Researcher: The only tryptophan of our target, small ribosomal subunit protein bS6 from Chrysiogenaceae, lies in the site facing a 73-residue minibinder.

Target: MKKYELMFILKPELDEQQLADYIARVDGIIARYEGTIDKFENWGKKKLAYEIDNKSFGFYYLYHLSCASALIDELERNFKISDEMMRFISLRLDKKALEALSKAEQSKAAAAQAQTAQYAASVSAEEPESEDAEAPAAAQEESEA

Starting binder: QPYSRFSLKLERKDGVTYLYIKNEKDPNSPDYVFIKKDGRFYFKDSNGKELKPKGYLKELQERAKDYMELFAQ

Folding the sequences together gives this model.
């Protein structure tokens, strides 16, 4: 079992239903090949780092997958024939990179929790207990993605 | 062009962080190297020439930078 990052960019003229249908298709392939989605991010419509066919924007998606290479082979095969696809890149992460990523994410989570606890403590000093009802968890999206 | 599959290796040496990126579809292609040294980022080919990426290399460079920011902090 290997760890992969898969990033792909779909055409900017696709509507929300077309995008959702494409993602469902990708998820179906992953499930069929018994892959695990460790992370999924929808980055939305972003300006391309370079123009493709006179287009300046595309819909960016990111997956981290735990799987055999056969899943990546099948995904790439499907992407290459998809009219919706602009670009795709897969990165296989080595053991050192995976360990460093795990450490970095743990350090960021710990720092974010400490900042949230500090903030919650200072807020609690001004008023009675509502610290757990507030959105300290909102910091999660900044530190965990 | 076969820009679809790469591998990424992390190395750290003498306070310098390196990301080696290999095109897995072309075993004869040279590795790309993304480096953070003295607070600066460099993206180079295997000959040490600094790349001015076009096309998919710009997207690859952005991913490498994101990883580097996680690893070198």
């Amino acid at each position: 079992m290997k760890k992969y990052e898969l990033m792909f960019i779909l055409k900017p003229e696709l509507d929300e239903q077309q995008l959702a249908d494409y993602i469902a298709r990708v998820d179906g392939i992953i499930a069929r090949y018994e892959g695990t989605i460790d992370k999924f991010e929808n980055w939305g419509k972003k300006k391309l780092a370079y123009e493709i066919d006179n287009k300046s924007f595309g819909f960016y998606y990111l997956y981290h997958l735990s799987c055999a290479s056969a899943l990546i082979d099948e995904l790439e095969r499907n992407f290459k024939i998809s009219d919706e696809m602009m670009r795709f890149i897969s990165l296989r992460l080595d053991k050192k990179a995976l360990e460093a990523l795990s450490k970095a994410e743990q350090s960021k989570a710990a720092a974010a929790q400490a900042q949230t606890a500090q903030y919650a403590a200072s807020v609690s000093a001004e008023e009675p207990e509502s610290e757990d009802a507030e959105a300290p968890a909102a910091a999660q999206e900044e530190s965990e993605a | 062009q076969p820009y679809s599959r790469f591998s990424l290796k992390l190395e750290r040496k003498d306070g310098v962080t390196y990301l080696y990126i290999k095109n897995e579809k072309d075993p004869n292609s040279p590795d790309y190297v993304f480096i953070k040294k003295d607070g600066r980022f460099y993206f180079k080919d295997s000959n040490g020439k600094e790349l001015k990426p076009k096309g998919y290399l710009k997207e690859l460079q952005e991913r490498a930078k994101d990883y580097m920011e996680l690893f070198a902090q």

Modeller: All structures and binding effects here are computed predictions, not experimental findings. Plain position numbers refer to the binder, and names like W43, that tryptophan, to the target. The binder's first strand pairs with S90 through D94, and its helix lies alongside.

Researcher: Are P to N at position 2, S to P at 4 and E to M at 59 likely to hurt binding?

Modeller: Yes, they likely hurt it. Methionine finds M7, F88 and I89, but proline, lacking a backbone NH, loses the strand hydrogen bond to S90, which may outweigh that.

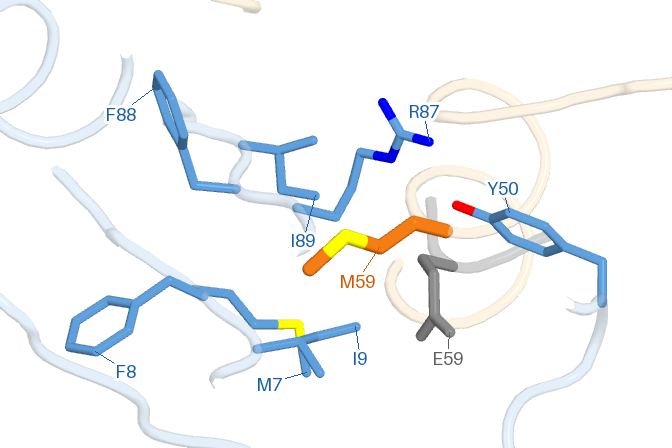
E to M at position 59 near M7, F88 and I89, with the old side chain gray, the new orange and the target blue. Dashes in these pictures mark polar contacts in a single prediction; the text goes by what most predictions agree on, which may be fewer bonds.

Researcher: Is binding gained or reduced with E to V at position 11 and F to W at 71?

Modeller: Sharply reduced in the prediction, with no reliable placement. Glutamate paired with K96, which valine cannot, and tryptophan may crowd A97, A100 and L101, where phenylalanine rested.

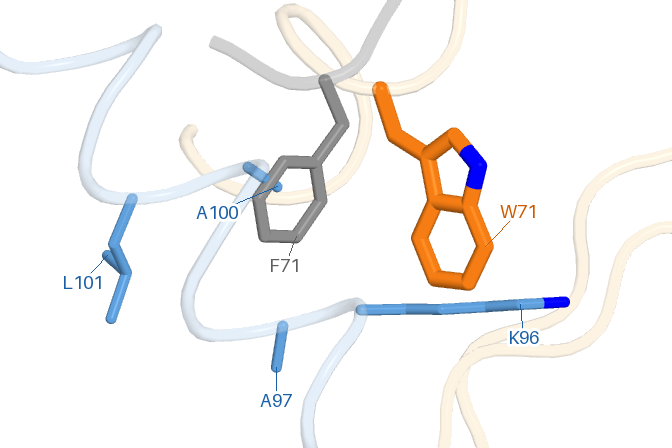
F to W at position 71 near A97, A100 and L101.

Researcher: Do S to Y at position 4, F to T at 6 and L to V at 8 improve on the running best?

Modeller: No, a large predicted step backward, without a credible complex. All three positions paired with the target's strand, and smaller side chains at 6 and 8 probably leave I89, L91 and L93 poorly covered.

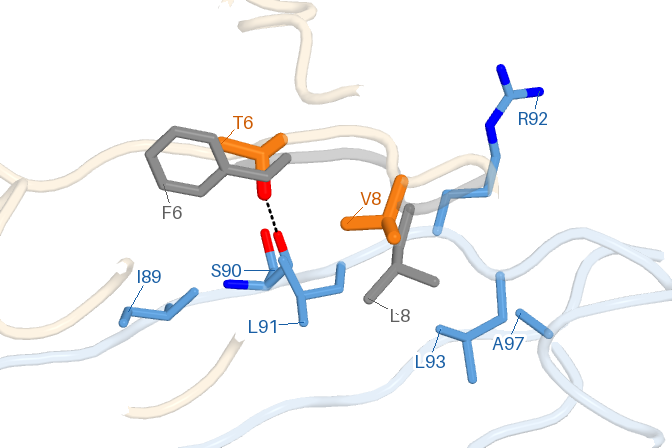
F to T at position 6 and L to V at 8 near I89, L91 and L93.

Researcher: Would L to I at position 8, I to V at 35 and K to P at 58 hurt?

Modeller: No, they should help, and this becomes the running best. Isoleucine, well suited to strands, keeps R92 and L93 but loses L91 and D94. Proline retains lysine's packing on A49 and Y50 and may steady the helix's start, while 35 makes no lasting contact. The glutamate at 59 gains a salt bridge to R87. No single substitution can be credited.

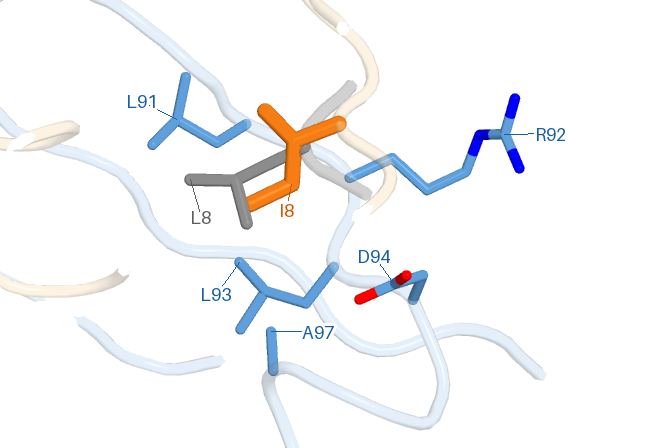
L to I at position 8 near L91, R92 and L93.

Researcher: What happens to binding with F to Y at position 6, Y to D at 56 and R to H at 63?

Modeller: It is predicted to fall steeply, and the placement is uncertain. Positions 6 and 56 covered nonpolar I89 and both become more polar. Histidine probably cannot replace arginine's salt bridge to E5.

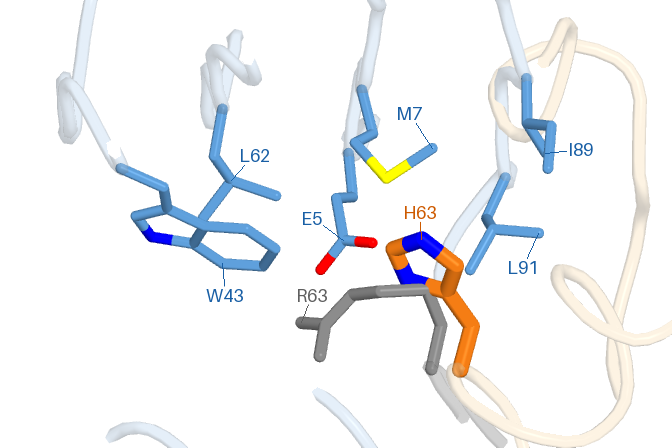
R to H at position 63 near E5 and W43, with the variant overlaid on the earlier pose.

Researcher: Are S to Q at position 7 and I to Y at 8 an improvement?

Modeller: No, a major predicted setback, with no dependable pose. Serine lay against R92 and isoleucine against L93, and the larger replacements may not fit.

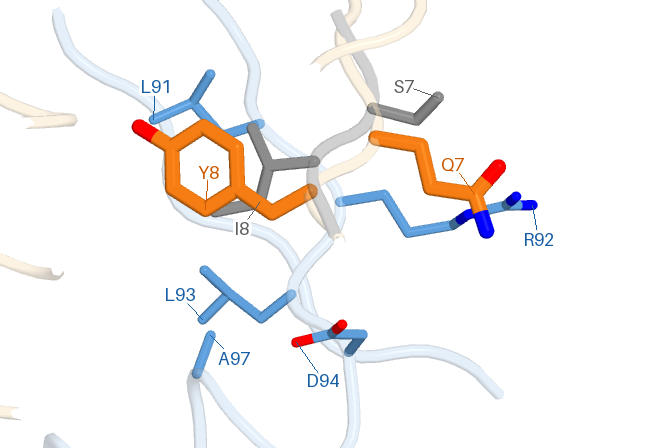
S to Q at position 7 and I to Y at 8 near R92 and L93.

Researcher: Are G to P at position 55 and Y to F at 67 likely to weaken the interaction?

Modeller: Yes, probably by a lot. Proline loses glycine's backbone hydrogen bond to R87. Phenylalanine keeps tyrosine's packing but, without the hydroxyl, cannot bond to E5 and H64.

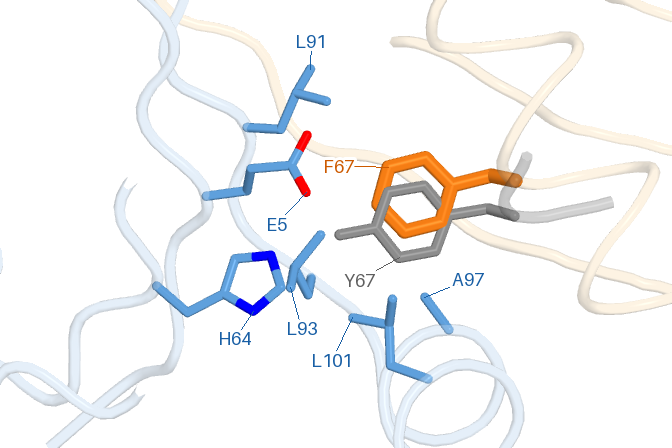
Y to F at position 67 near E5 and H64.

Researcher: Is binding gained or reduced with F to L at position 6, I to T at 8 and G to A at 55?

Modeller: Greatly reduced, the model predicts. Leucine keeps phenylalanine's partners, and threonine adds hydrogen bonds to D94 but leaves L93. Alanine loses R87. The added polar contacts apparently don't compensate.

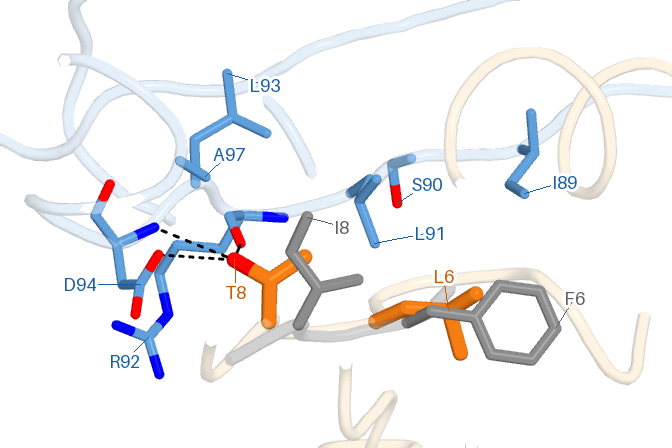
F to L at position 6 and I to T at 8 near L91, L93 and D94.

Researcher: Do P to S at position 2 and I to A at 8 beat the running best?

Modeller: No, they are predicted to be far behind. Serine drops proline's backbone bond to F88. Alanine stays paired with the strand and touches L91, but seems too short for L93.

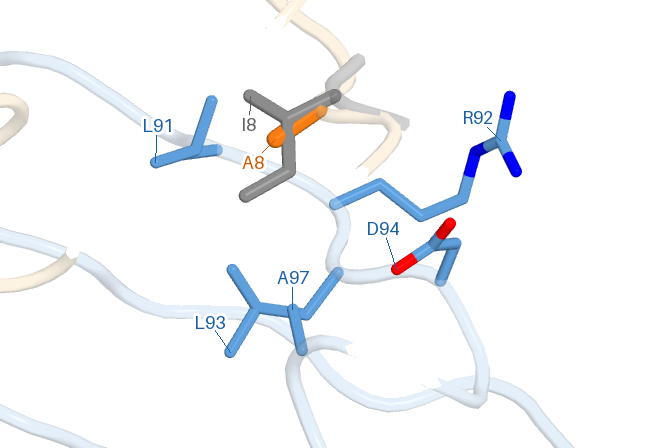
I to A at position 8 near L91 and L93.

Researcher: Would R to Q at position 5, Y to A at 56 and F to H at 71 hurt?

Modeller: Yes, severely in the prediction. Glutamine turns the salt bridges with D73 and E76 into presumably weaker hydrogen bonds. Alanine trades I89 for R87, and histidine trades K96 for A100.

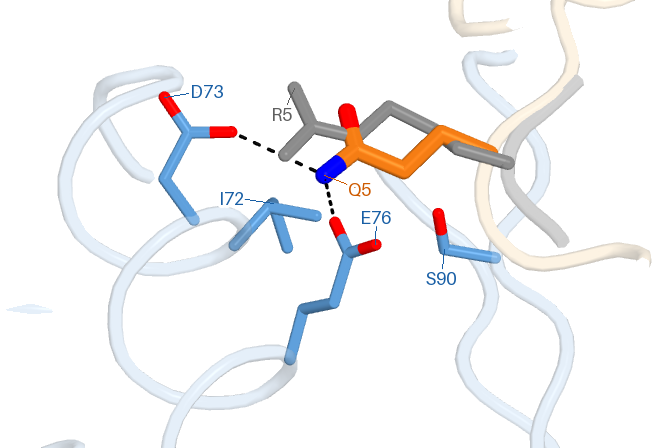
R to Q at position 5 near D73 and E76.

Researcher: Which way does binding go with Y to L at position 3, I to F at 8 and L to I at 10?

Modeller: Far down in the model, which finds no convincing pose. Tyrosine lay on K80 and F88, and leucine on K96 and A97. Reshaping both while enlarging 8 may spoil the strand's fit.

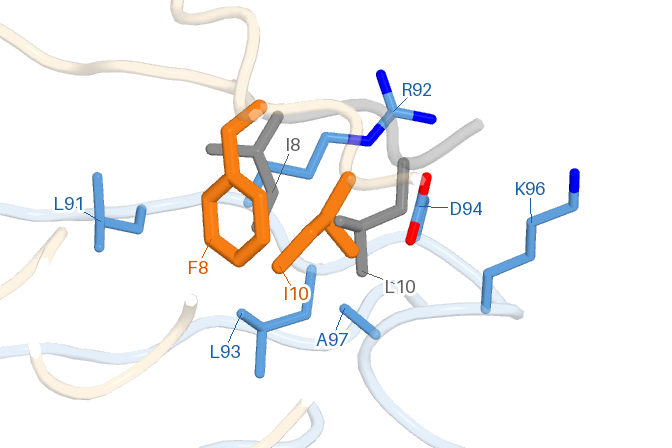
I to F at position 8 and L to I at 10 near L93, K96 and A97.

Researcher: Are E to D at position 11, L to G at 60 and R to Q at 63 an improvement?

Modeller: No, a large predicted loss, with no trustworthy placement. Positions 11 and 60 only grazed the target, but glycine may loosen the helix, and glutamine lacks the charge that paired with E5.

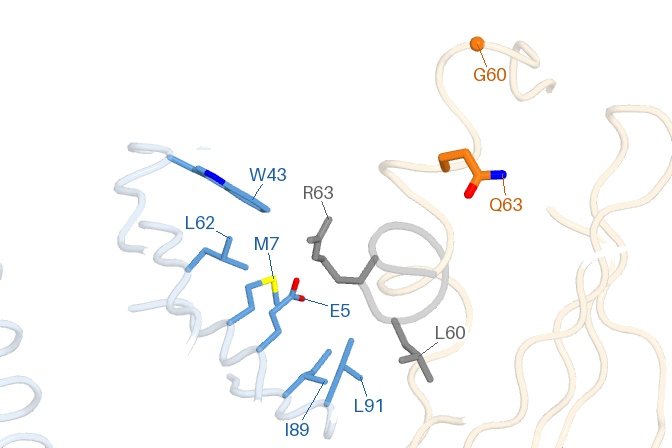
R to Q at position 63 and L to G at 60 near E5 and I89, with the variant overlaid on the earlier pose.

Researcher: Are R to E at position 5, F to M at 6 and E to D at 24 likely to hurt?

Modeller: Yes, likely badly. Glutamate puts negative charge beside D73 and E76, where arginine was attracted. Methionine loses I89, while aspartate preserves the salt bridge to R92.

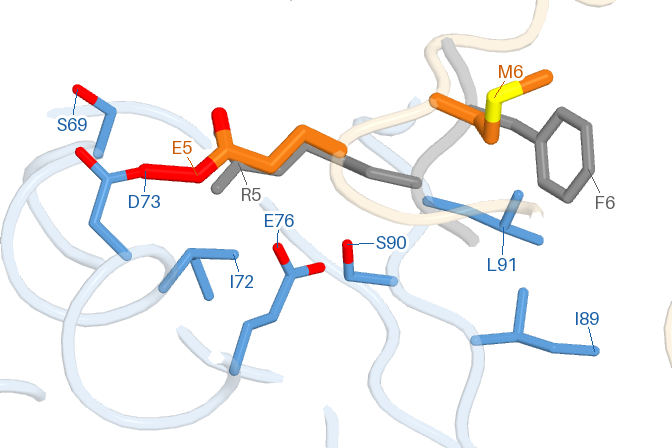
R to E at position 5 and F to M at 6 near D73, E76 and I89.

Researcher: Is binding gained or reduced with K to I at position 9 and F to L at 71?

Modeller: Heavily reduced, as modelled. Isoleucine sits against D94, which lysine only brushed, and leucine moves from K96 to A100 and L101. Position 2 loses its bond to F88, but the contacts don't clearly explain so large a drop.

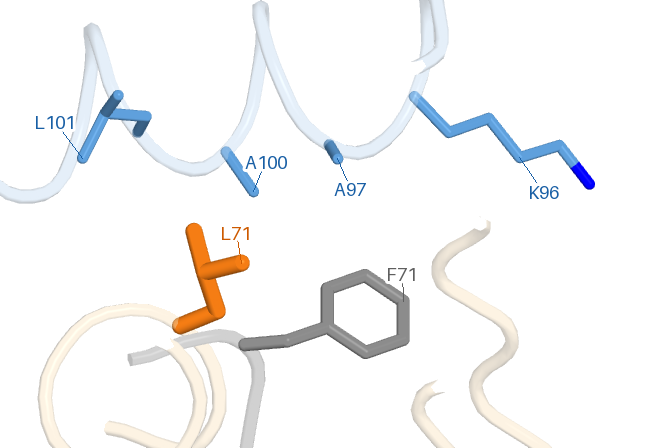
F to L at position 71 near K96, A100 and L101.

Researcher: Do R to Y at position 5 and K to L at 9 improve on the running best?

Modeller: No, they are predicted to be much worse, and the pose is unreliable. Both remove positive charge near acidic residues: D73 and E76 for arginine, and more distantly D94 for lysine.

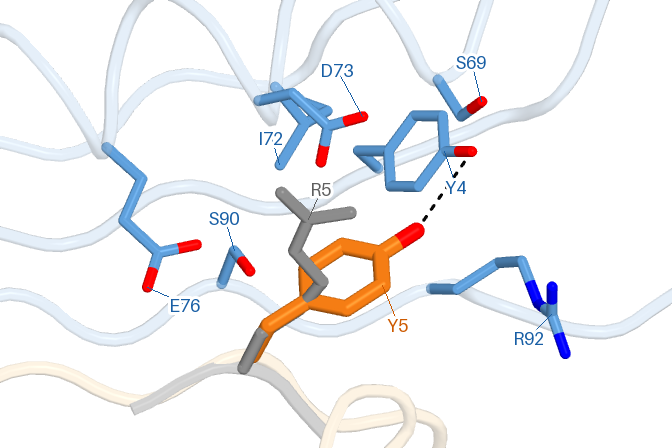
R to Y at position 5 near D73 and E76.

Researcher: Would I to L at position 8, Y to R at 56 and F to Y at 71 hurt?

Modeller: Yes, they likely do. Leucine matches isoleucine's contacts and the new tyrosine adds A100, so arginine's loss of I89 is the most visible suspect.

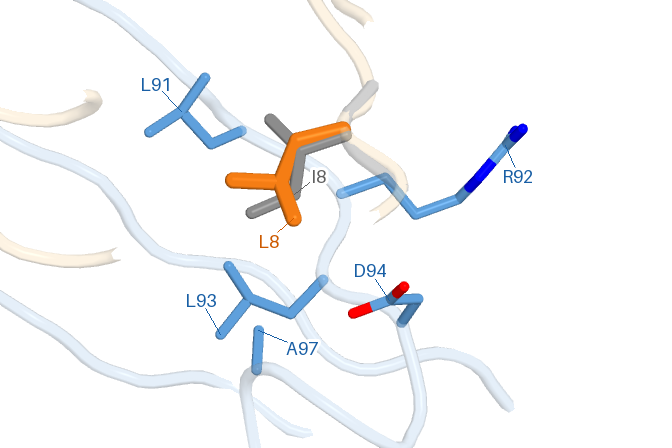
I to L at position 8 near R92 and L93.

Researcher: Is binding gained or reduced with E to M at position 59 and F to Y at 71?

Modeller: Gained in the prediction, giving a new running best. Methionine gives up the R87 salt bridge but packs against R87, keeps M7 and I9, and adds F88 and I89, a largely nonpolar patch that plausibly suits it. Tyrosine keeps K96 and adds A100. Each appeared in a losing round, so accompanying substitutions can apparently mask a useful one.

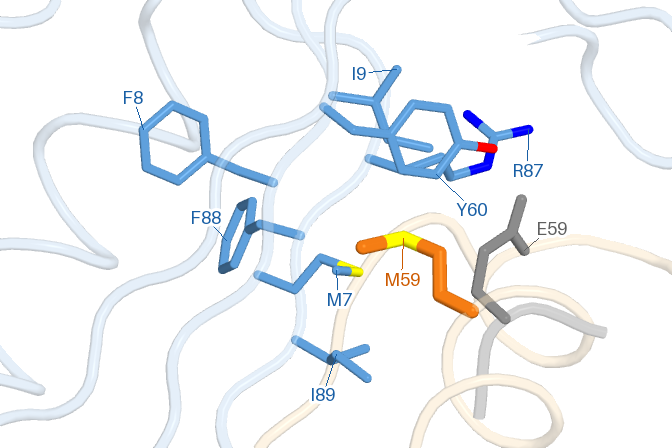
E to M at position 59 near M7, I9, R87, F88 and I89.

Researcher: Are F to Y at position 6 and F to L at 34 an improvement?

Modeller: No, a big predicted step backward. Tyrosine keeps the backbone pairing but loses I89 and L91, perhaps because its hydroxyl suits them poorly. Position 34 has no lasting target contact but could affect the fold.

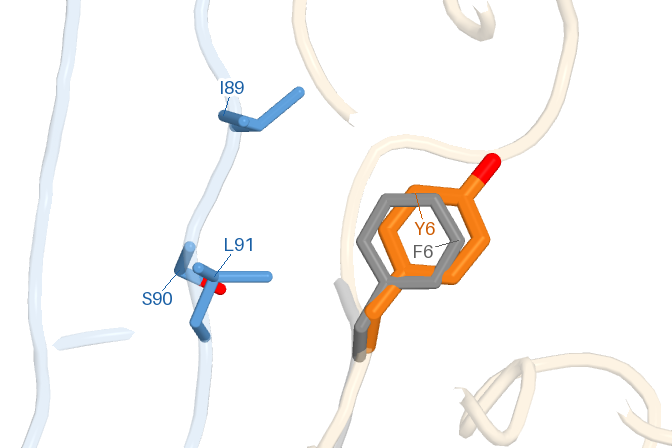
F to Y at position 6 near I89 and L91.

Researcher: Are Y to Q at position 3, R to N at 5 and D to G at 66 likely to hurt?

Modeller: Yes, the expected loss is large. Glutamine leaves K80 and F88, and short, neutral asparagine only skims D73 and E76. Glycine loses a faint touch on W43.

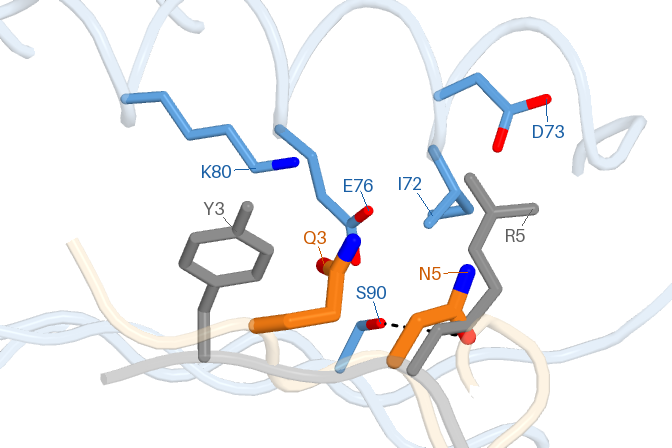
Y to Q at position 3 and R to N at 5 near D73, E76 and K80, with the old binder overlaid on the new pose.

Researcher: Which design is best overall, and what does this target want?

Modeller: The round 17 design, predicted to bind far better than the start, with a confidently modelled interface. It carries isoleucine at 8, valine at 35, proline at 58, methionine at 59 and tyrosine at 71.

Final binder: QPYSRFSIKLERKDGVTYLYIKNEKDPNSPDYVFVKKDGRFYFKDSNGKELKPKGYLPMLQERAKDYMELYAQ

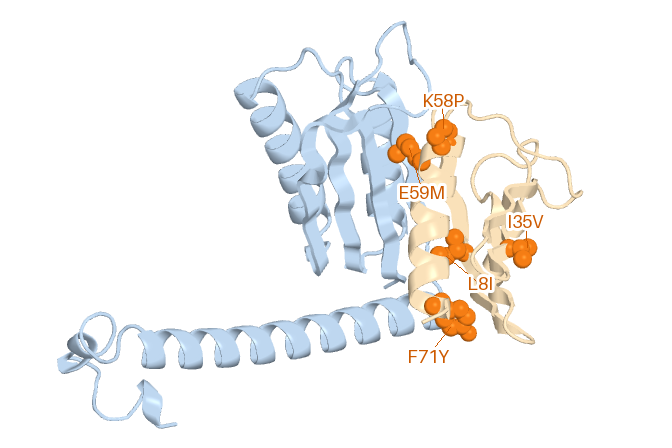
The final complex, target pale blue and binder pale orange, with side chains changed from the start as orange spheres.

Modeller: Since substitutions came in groups, these preferences are inferred. The predictions favor an unbroken strand paired from F88 to D94, with tyrosine at 3 on K80 and F88, arginine at 5 for D73 and E76, phenylalanine at 6 on I89 and L91, and a medium aliphatic residue such as isoleucine at 8 on L93.

Around the helix they favor glycine at 55 for R87, tyrosine at 56 and methionine at 59 over the I89 patch, proline at 58 on A49 and Y50, arginine at 63 for E5, tyrosine at 67 for E5 and H64, and tyrosine at 71 on K96 and A100. They disfavor proline at 4, neutral or acidic residues at 5, replacing phenylalanine at 6, and small, polar or aromatic side chains at 8.